Mutations in a nanobody against an NlpC/P60 domain-containing protein

The target is an NlpC/P60 domain-containing protein from Hyphomicrobiales.

Target sequence: MPDRLSAWQLEAFSRLIGAPYDPENRAPGFHCWGAFCAAQEILGRAGFPEFVPDSMTNRARIAALTGHPERGRWREIAAPEHGCAVLMGRSSLPIHIGCWLAIDGGGVLHAVPGPGVVFETLSRLRLASWRCITFHLPV

Starting nanobody, numbered sequentially along the chain: QVQLVETGGGLVQPGGSLRLSCTASGFTLSKYGNTWYRQAPGKQRELVAVILKSIGEDNYTDSVRGRFTISRDNTKNMVYLQMNSLKPEDTAVYYCNVMGSDSWGQGTQVTVSS

Predicted starting complex, target first:
């Protein structure tokens, strides 16, 4: 059942949603990679490598996301699946990452400067000018 | 992969308490989320308690919430499960692990019987 979460997972996601944004991923805050890893941990996946802080330039973030060693283990998929990585860019080069959750009609959990960790639909992401959105299964 | 050793199991009467310990060699437990699972005869292994690394919080399956407490001592590289108000349905082999690993130790038997 791709859209089912256990009661403890729902509680954990409810505590993650609303956490503050921190470009250095310092507790209690998250940057985009940190929120992605937290979501994966709640889903039972761990061991993702350390990542570059969100405070770095878009050029550095693009380099990190496209050249990340973990990317060699991910399989790109045409449509989102529960727990998949969602790479987001203003162009074809990604600068942002989130986690797809097949709940409430589906959406992306991600950390955003300002509101922090939020759960947003693809329609809302497109309104926020995320023009290139791709989906990847972490292994 | 890692070597994990569970200890502290035993026979206890209903309403009693036990504290399970998990030690690890070759790695640091606090780098990962920490879990306790249990497996009763003829049943699948089920999650009992977790410390989520990314959030720094503990959580529990509903049947043990309020009775069991997971905790960690980073200076000793140990994880614990304090089990209070034990019931016969808690009878199982208990396993500790780190989040994302499918490598399991031998576990420790907990038997709750009058």
């Amino acid at each position: 059942m791709p859209d089912r979460l256990s009661a403890w997972q729902l509680e954990a996601f409810s505590r993650l949603i609303g956490a503050p944004y921190d470009p250095e991923n310092r507790a209690p805050g998250f940057h985009c990679w940190g929120a992605f890893c937290a979501a994966q941990e709640i889903l039972g996946r761990a061991g993702f490598p350390e990542f570059v802080p969100d405070s770095m330039t878009n050029r550095a973030r693009i380099a990190a996301l496209t050249g990340h060693p973990e990317r060699g283990r991910w399989r790109e998929i045409a449509a989102p699946e529960h727990g998949c990585a969602v790479l987001m860019g203003r162009s074809s080069l990604p600068i942002h990452i989130g986690c797809w959750l097949a709940i409430d009609g589906g959406g992306v959990l991600h950390a955003v400067p300002g509101p922090g960790v939020v759960f947003e639909t693809l329609s809302r992401l497109r309104l926020a000018s995320w023009r290139c959105i791709t989906f990847h299964l972490p292994v | 992969q890692v070597q994990l050793v569970e200890t502290g199991g035993g026979l206890v009467q209903p309403g009693g308490s036990l504290r399970l310990s998990c030690t690890a060699s070759g790695f640091t437990l606090s780098k990962y989320g920490n879990t306790w699972y249990r497996q009763a005869p003829g049943k699948q292994r089920e999650l009992v308690a977790v410390i989520l690394k990314s959030i720094g919080e503990d959580n529990y399956t509903d049947s043990v919430r309020g009775r069991f407490t997971i905790s960690r001592d980073n200076t000793k590289n140990m994880v614990y499960l304090q089990m209070n108000s034990l019931k016969p349905e808690d009878t199982a082999v208990y396993y500790c692990n780190v989040m994302g690993s499918d490598s399991w130790g031998q576990g420790t038997q907990v038997t709750v019987s009058s």

All structures here are predicted, and every outcome comes from scoring their interfaces, not from measurement.

Trial 1 changes glycine 100 to aspartate in the binder's CDR3, and the result is expected to be a stronger binder than the starting design. Glycine only grazes target Gly44 and Ala46, whereas aspartate rests against Arg45 and Ala46 and hydrogen bonds to the Ala46 backbone. This new hold on a target loop seems to outweigh the loss of a backbone hydrogen bond from binder Gly33 to target Glu41. The variant becomes the baseline.

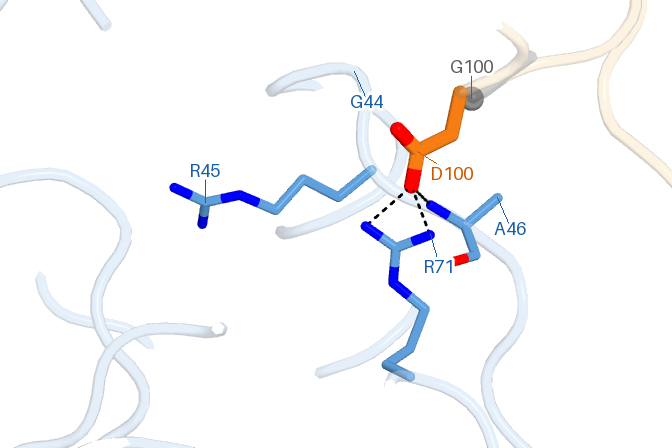
Glycine 100 to aspartate near target Gly44, Arg45, Ala46 and Arg71, with the old side chain in gray, the new one in orange and the target's residues in blue. Here and below, any dashes link polar atoms that lie close in one sampled model; the text goes by what most predictions agree on, which may be fewer bonds.

Trial 2, methionine 99 to glutamine in CDR3, is predicted to be strongly deleterious. Methionine lies against target Glu41, Gly44 and Ala46, but with glutamine the nanobody cannot be placed reliably. The side chains are similar in length, so the likely problem is a polar amide where a nonpolar group sat. The baseline keeps methionine.

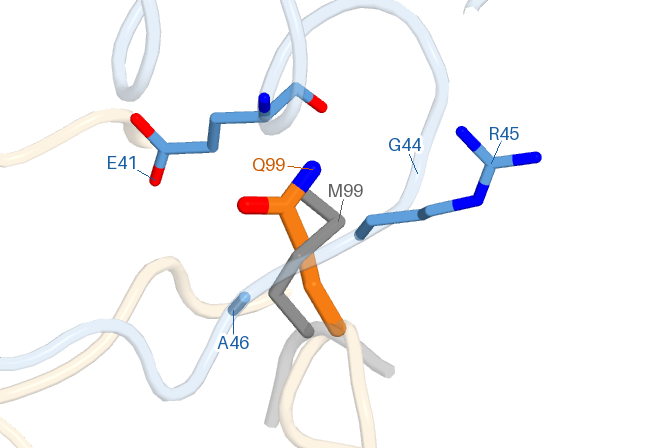
Methionine 99 to glutamine, laid onto the earlier design's pose, with target Glu41, Gly44, Arg45 and Ala46.

In trial 3, leucine 52 to proline in CDR2 is computed to be highly unfavorable. Leucine contacts Trp8, Glu41 and Ile42 on the target's helices, and the proline variant has no dependable binding mode. Proline offers less nonpolar reach and constrains the backbone, which may disturb the neighboring binder residues that hydrogen bond to Glu41. Leucine stays.

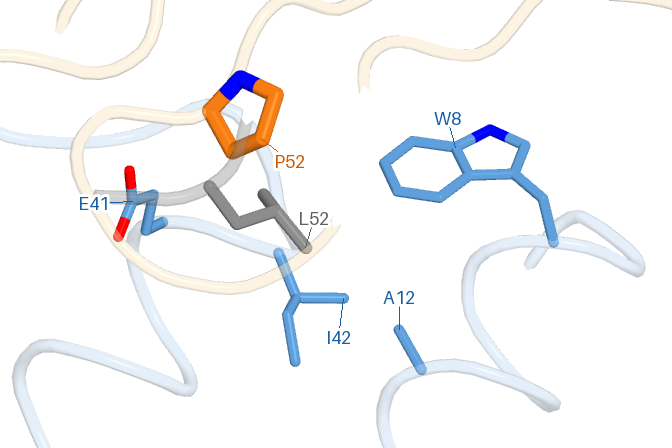
Leucine 52 to proline, with target Trp8, Ala12, Glu41 and Ile42.

Trial 4 takes serine 54 to arginine in CDR2, and the variant is predicted to bind far more weakly. Serine sits against target Ala38 and hydrogen bonds to Glu41 through both backbone and side chain. With arginine, the arrangement of the complex becomes uncertain. Its positive charge could in principle suit a glutamate, but it is probably too large for this close fit. The mutation is dropped.

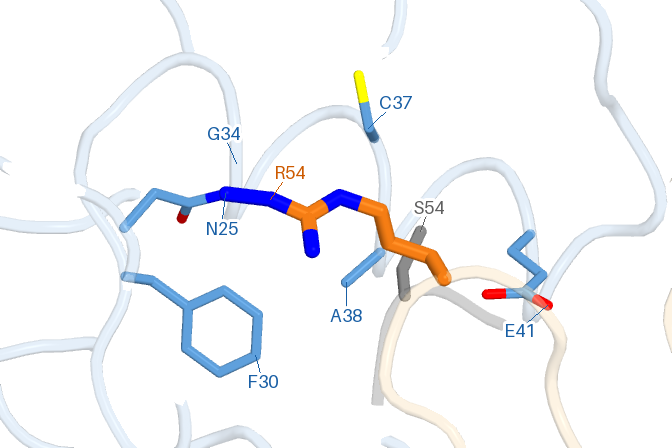
Serine 54 to arginine, with target Phe30, Cys37, Ala38 and Glu41 among the residues drawn.

Trial 5, isoleucine 55 to valine in CDR2, is far inferior by the score. Isoleucine touches target Ala38 and Ile42, while the valine variant finds no convincing placement. Valine is just one carbon smaller, which suggests that the position depends on reaching far enough into this nonpolar patch. The baseline is unchanged.

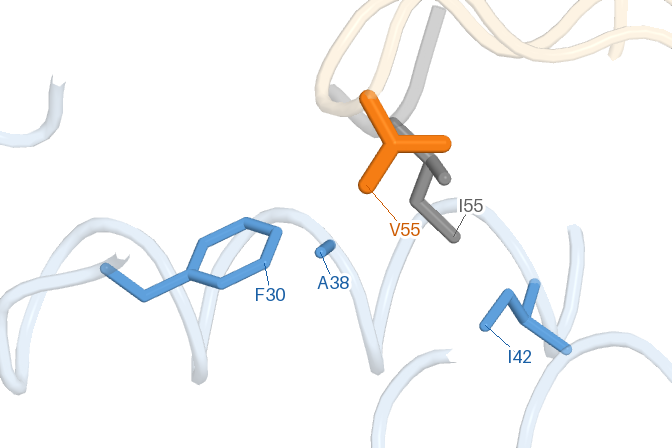
Isoleucine 55 to valine, with target Phe30, Ala38 and Ile42.

Trial 6 changes the same isoleucine 55 to lysine, giving what is expected to be a much weaker binder. The isoleucine contacts with target Ala38 and Ile42 again give way to an uncertain complex. Lysine has ample length, but its charged tip is presumably a poor match for these nonpolar neighbors. It is not kept.

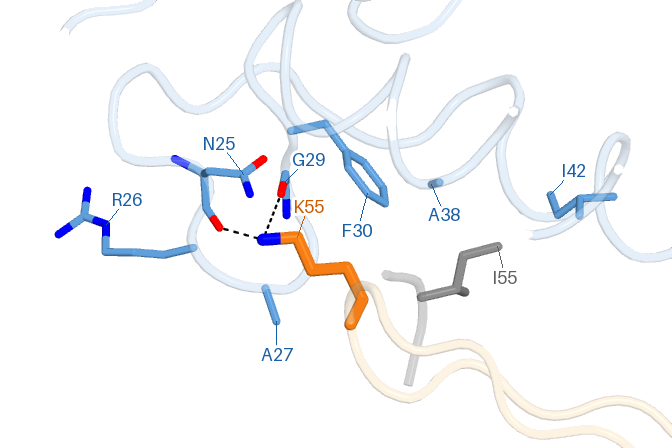
Isoleucine 55 to lysine, with target Phe30, Ala38, Ile42 and nearby residues including Asn25 and Arg26.

In trial 7, lysine 53 to arginine in CDR2 is predicted to be severely deleterious. Lysine hydrogen bonds to target Glu41 through its backbone, and the arginine variant has no trustworthy orientation. Arginine retains both the charge and the backbone groups, so the contacts do not explain the result. Lysine remains.

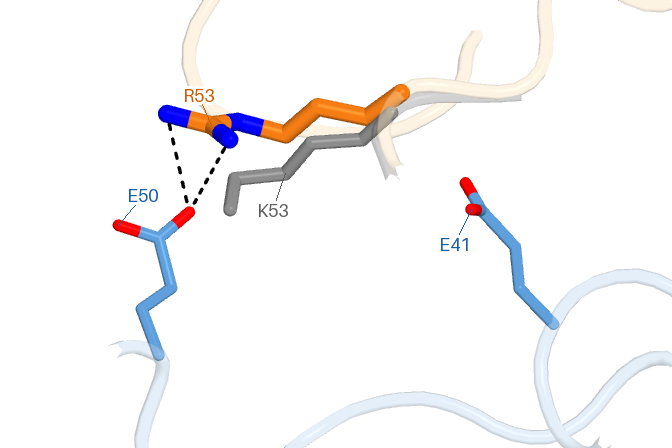
Lysine 53 to arginine, with target Glu41 and Glu50.

Trial 8, glycine 33 to lysine in CDR1, is computed to be very unfavorable. In the baseline, glycine only brushes target Glu41. Lysine might pair with that acid, yet no reliable complex emerges, perhaps because there is little room for a side chain here. The baseline stands.

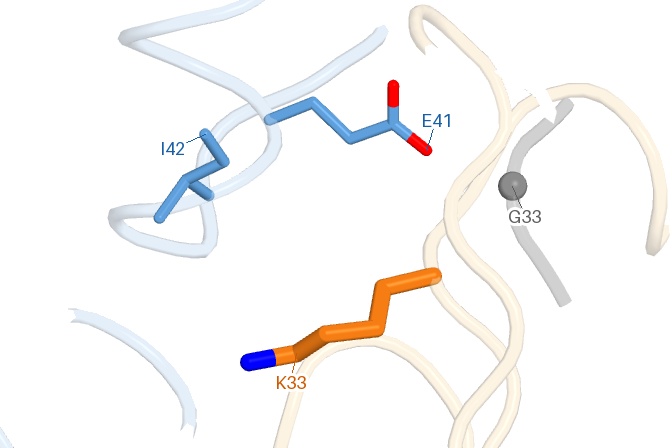
Glycine 33 to lysine, with target Glu41 and Ile42.

Trial 9 changes glycine 33 to tyrosine, and this variant is also predicted to bind far more weakly. The light touch on target Glu41 is replaced by an unresolved binding mode. A flexible, charged side chain and an aromatic one fare alike, pointing to bulk or to a backbone shape that needs glycine. Gly33 is retained.

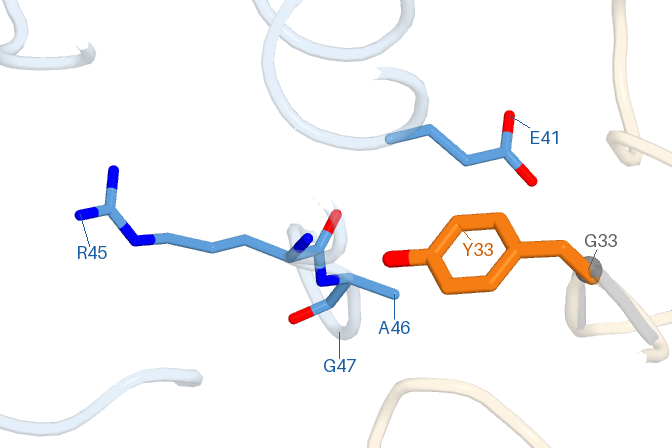
Glycine 33 to tyrosine, laid onto the earlier design's pose, with target Glu41, Arg45, Ala46 and Gly47.

Trial 10, aspartate 58 to tyrosine in CDR2, is inferior by the score. Aspartate makes marginal contact with target Arg15, and tyrosine makes no consistent contact with the target. Binder Ile55 also loses its contact with target Ile42. The cost may come from a shift in CDR2 or from removing a negative charge near the arginine. Aspartate stays.

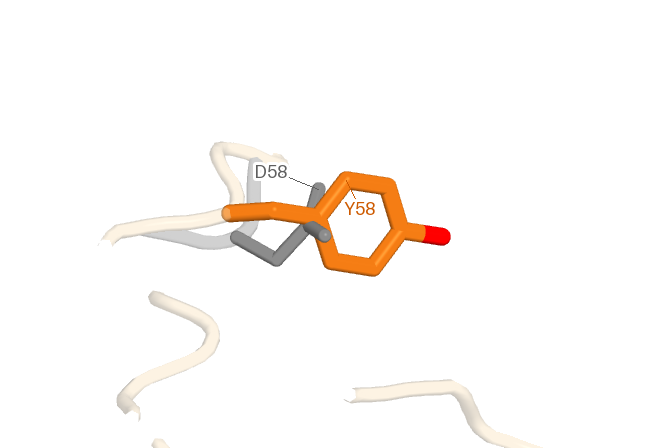
Aspartate 58 to tyrosine, with no target residue close enough to be drawn.

In trial 11, serine 54 to aspartate is predicted to be strongly deleterious. Serine's fit against target Ala38 and its hydrogen bonds to Glu41 give way to a complex that cannot be modelled with confidence. A carboxylate here would likely repel Glu41. Taken with the arginine result, this suggests a need for a small, neutral hydrogen bond donor, and serine is kept.

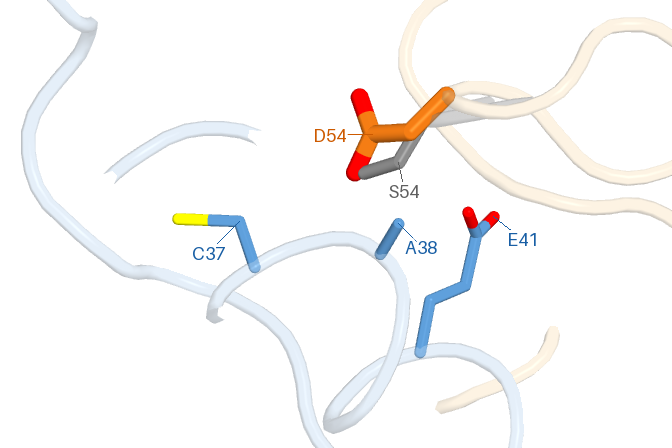
Serine 54 to aspartate, with target Cys37, Ala38 and Glu41.

Trial 12 takes methionine 99 to isoleucine, which is computed to be favorable. Isoleucine keeps methionine's contacts with target Glu41 and Gly44 but gives up Ala46, so added contact does not account for the gain. A stiffer, branched side chain may hold CDR3 more steadily while supplying the nonpolar character that glutamine lacks. Ile99 joins Asp100 in the baseline.

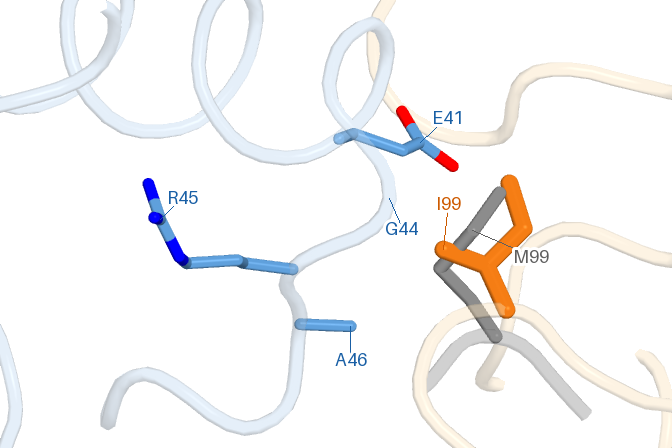
Methionine 99 to isoleucine, with target Glu41, Gly44, Arg45 and Ala46.

Trial 13, aspartate 100 to asparagine, yields what is expected to be a much weaker binder. Aspartate's close contact with target Arg45 and its hydrogen bond to the Ala46 backbone disappear, and asparagine merely skims Gly44 and Ala46, as glycine did. Since aspartate and asparagine have nearly the same shape, the charged carboxylate appears to be what secures this loop. Asp100 is retained.

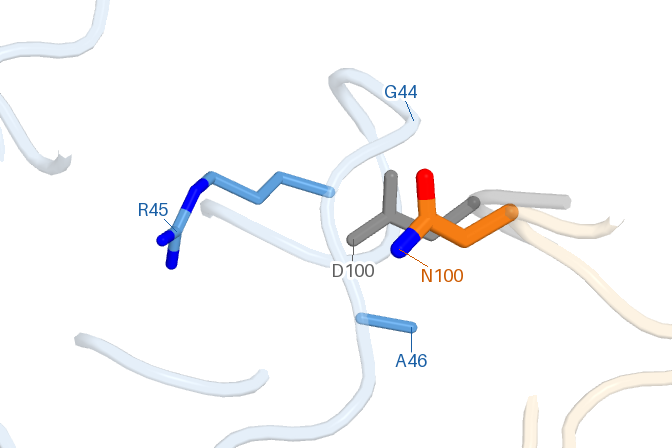
Aspartate 100 to asparagine, with target Gly44, Arg45 and Ala46.

In trial 14, glutamate 57 to threonine in CDR2 is superior by the score. Glutamate forms a salt bridge with target Arg15. Threonine gives up the bridge but still leans on the arginine, and binder Ile55 gains a contact with target Ala12. An exposed salt bridge can be worth little in competition with water, and the shorter residue may let CDR2 settle better against the helix. Thr57 enters the baseline.

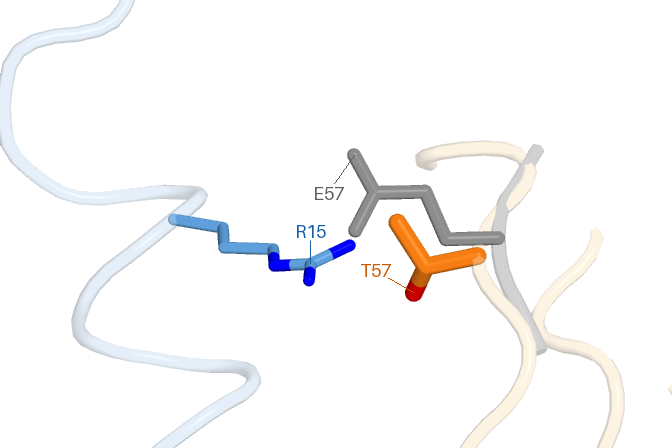
Glutamate 57 to threonine, with target Arg15.

Trial 15, leucine 29 to phenylalanine in CDR1, is predicted to be neutral. Neither residue makes sustained contact with the target, which fits the lack of effect from exchanging one nonpolar side chain for another. The baseline keeps leucine.

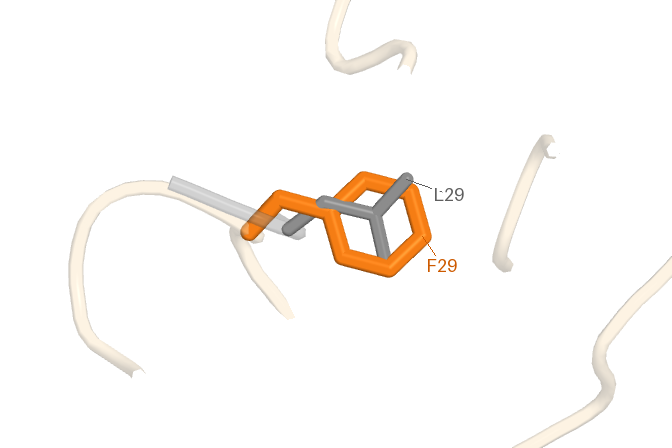
Leucine 29 to phenylalanine, with no target residue close enough to be drawn.

Trial 16 changes isoleucine 55 to leucine, and the variant is predicted to bind more tightly. In the current baseline, isoleucine contacts target Ala12 and Phe30. Leucine keeps both and also reaches Leu16, while binder Lys53 gains a salt bridge to target Glu50. Leucine branches farther from the backbone, which plausibly fills this nonpolar patch better, though the new salt bridge may contribute too. Leu55 is carried forward.

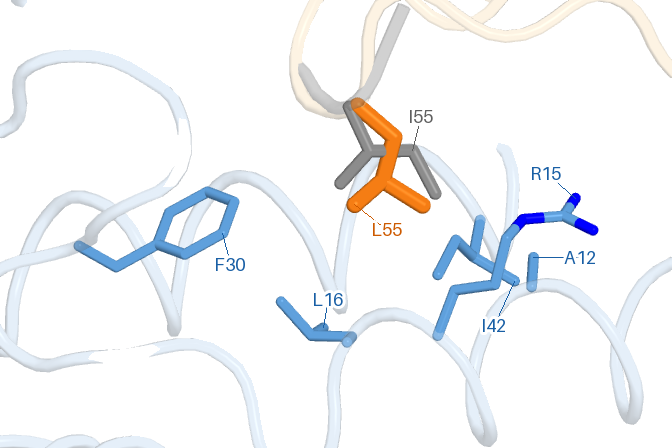
Isoleucine 55 to leucine, with target Ala12, Arg15, Leu16, Phe30 and Ile42.

Trial 17, leucine 55 to threonine, is computed to be unfavorable. Where leucine nestles against target Ala12, Leu16 and Phe30, threonine only just reaches Leu16 and Phe30. Binder Leu52 also loses its contact with target Trp8. Together with valine and lysine, this suggests that position 55 needs both reach and nonpolar character. Leucine stays.

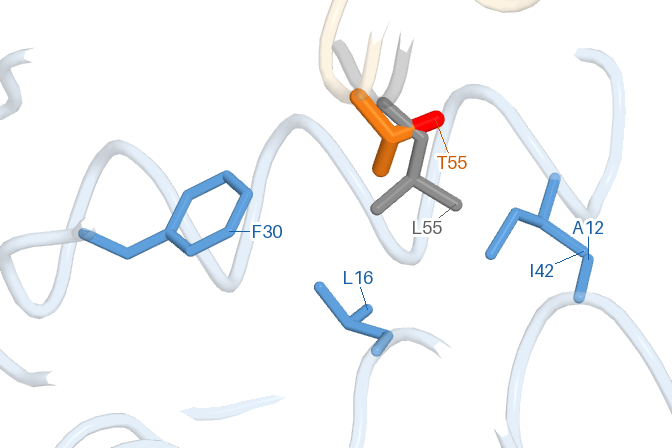
Leucine 55 to threonine, with target Ala12, Leu16, Phe30 and Ile42.

The best design overall is the one from trial 16. It combines glycine 100 to aspartate, methionine 99 to isoleucine, glutamate 57 to threonine and isoleucine 55 to leucine. Its interface is modelled with confidence, and it is expected to be a far stronger binder than the starting nanobody.

Final sequence: QVQLVETGGGLVQPGGSLRLSCTASGFTLSKYGNTWYRQAPGKQRELVAVILKSLGTDNYTDSVRGRFTISRDNTKNMVYLQMNSLKPEDTAVYYCNVIDSDSWGQGTQVTVSS

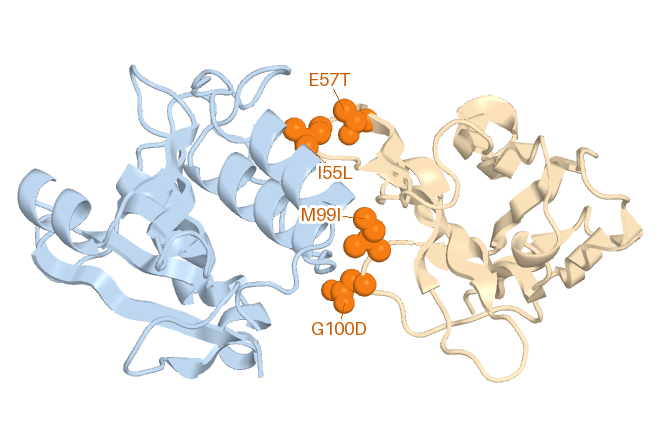
The whole final complex, with the target in pale blue, the binder in pale orange and the side chains that differ from the start as orange spheres.

Against this target, the predictions favor a snug, nonpolar CDR2 surface with well-placed polar anchors. Binder Leu55 fills the patch formed by target Ala12, Leu16 and Phe30, while Leu52 contacts Trp8, Glu41 and Ile42. Binder Leu47, Val50 and Asn59 also cover target Trp8, although those positions are not varied here.

Target Glu41 is the polar center, receiving hydrogen bonds from the binder's Lys53 backbone and from the small Ser54. Binder Lys53 also pairs with target Glu50, and framework Arg65 with Glu11. At target Arg15, which hydrogen bonds to binder Asn59, a compact threonine at position 57 is preferred to a salt-bridging glutamate. In CDR3, the predictions favor nonpolar isoleucine at 99 against target Glu41 and Gly44, and aspartate at 100 against Arg45 and the Ala46 backbone.

The binder changes they disfavor are bulk at 33, proline at 52, large or charged residues at 54, short or charged residues at 55, tyrosine at 58, and amides at 99 or 100. Even conservative exchanges call for care, since arginine at 53, valine at 55 and asparagine at 100 each carry a large predicted cost.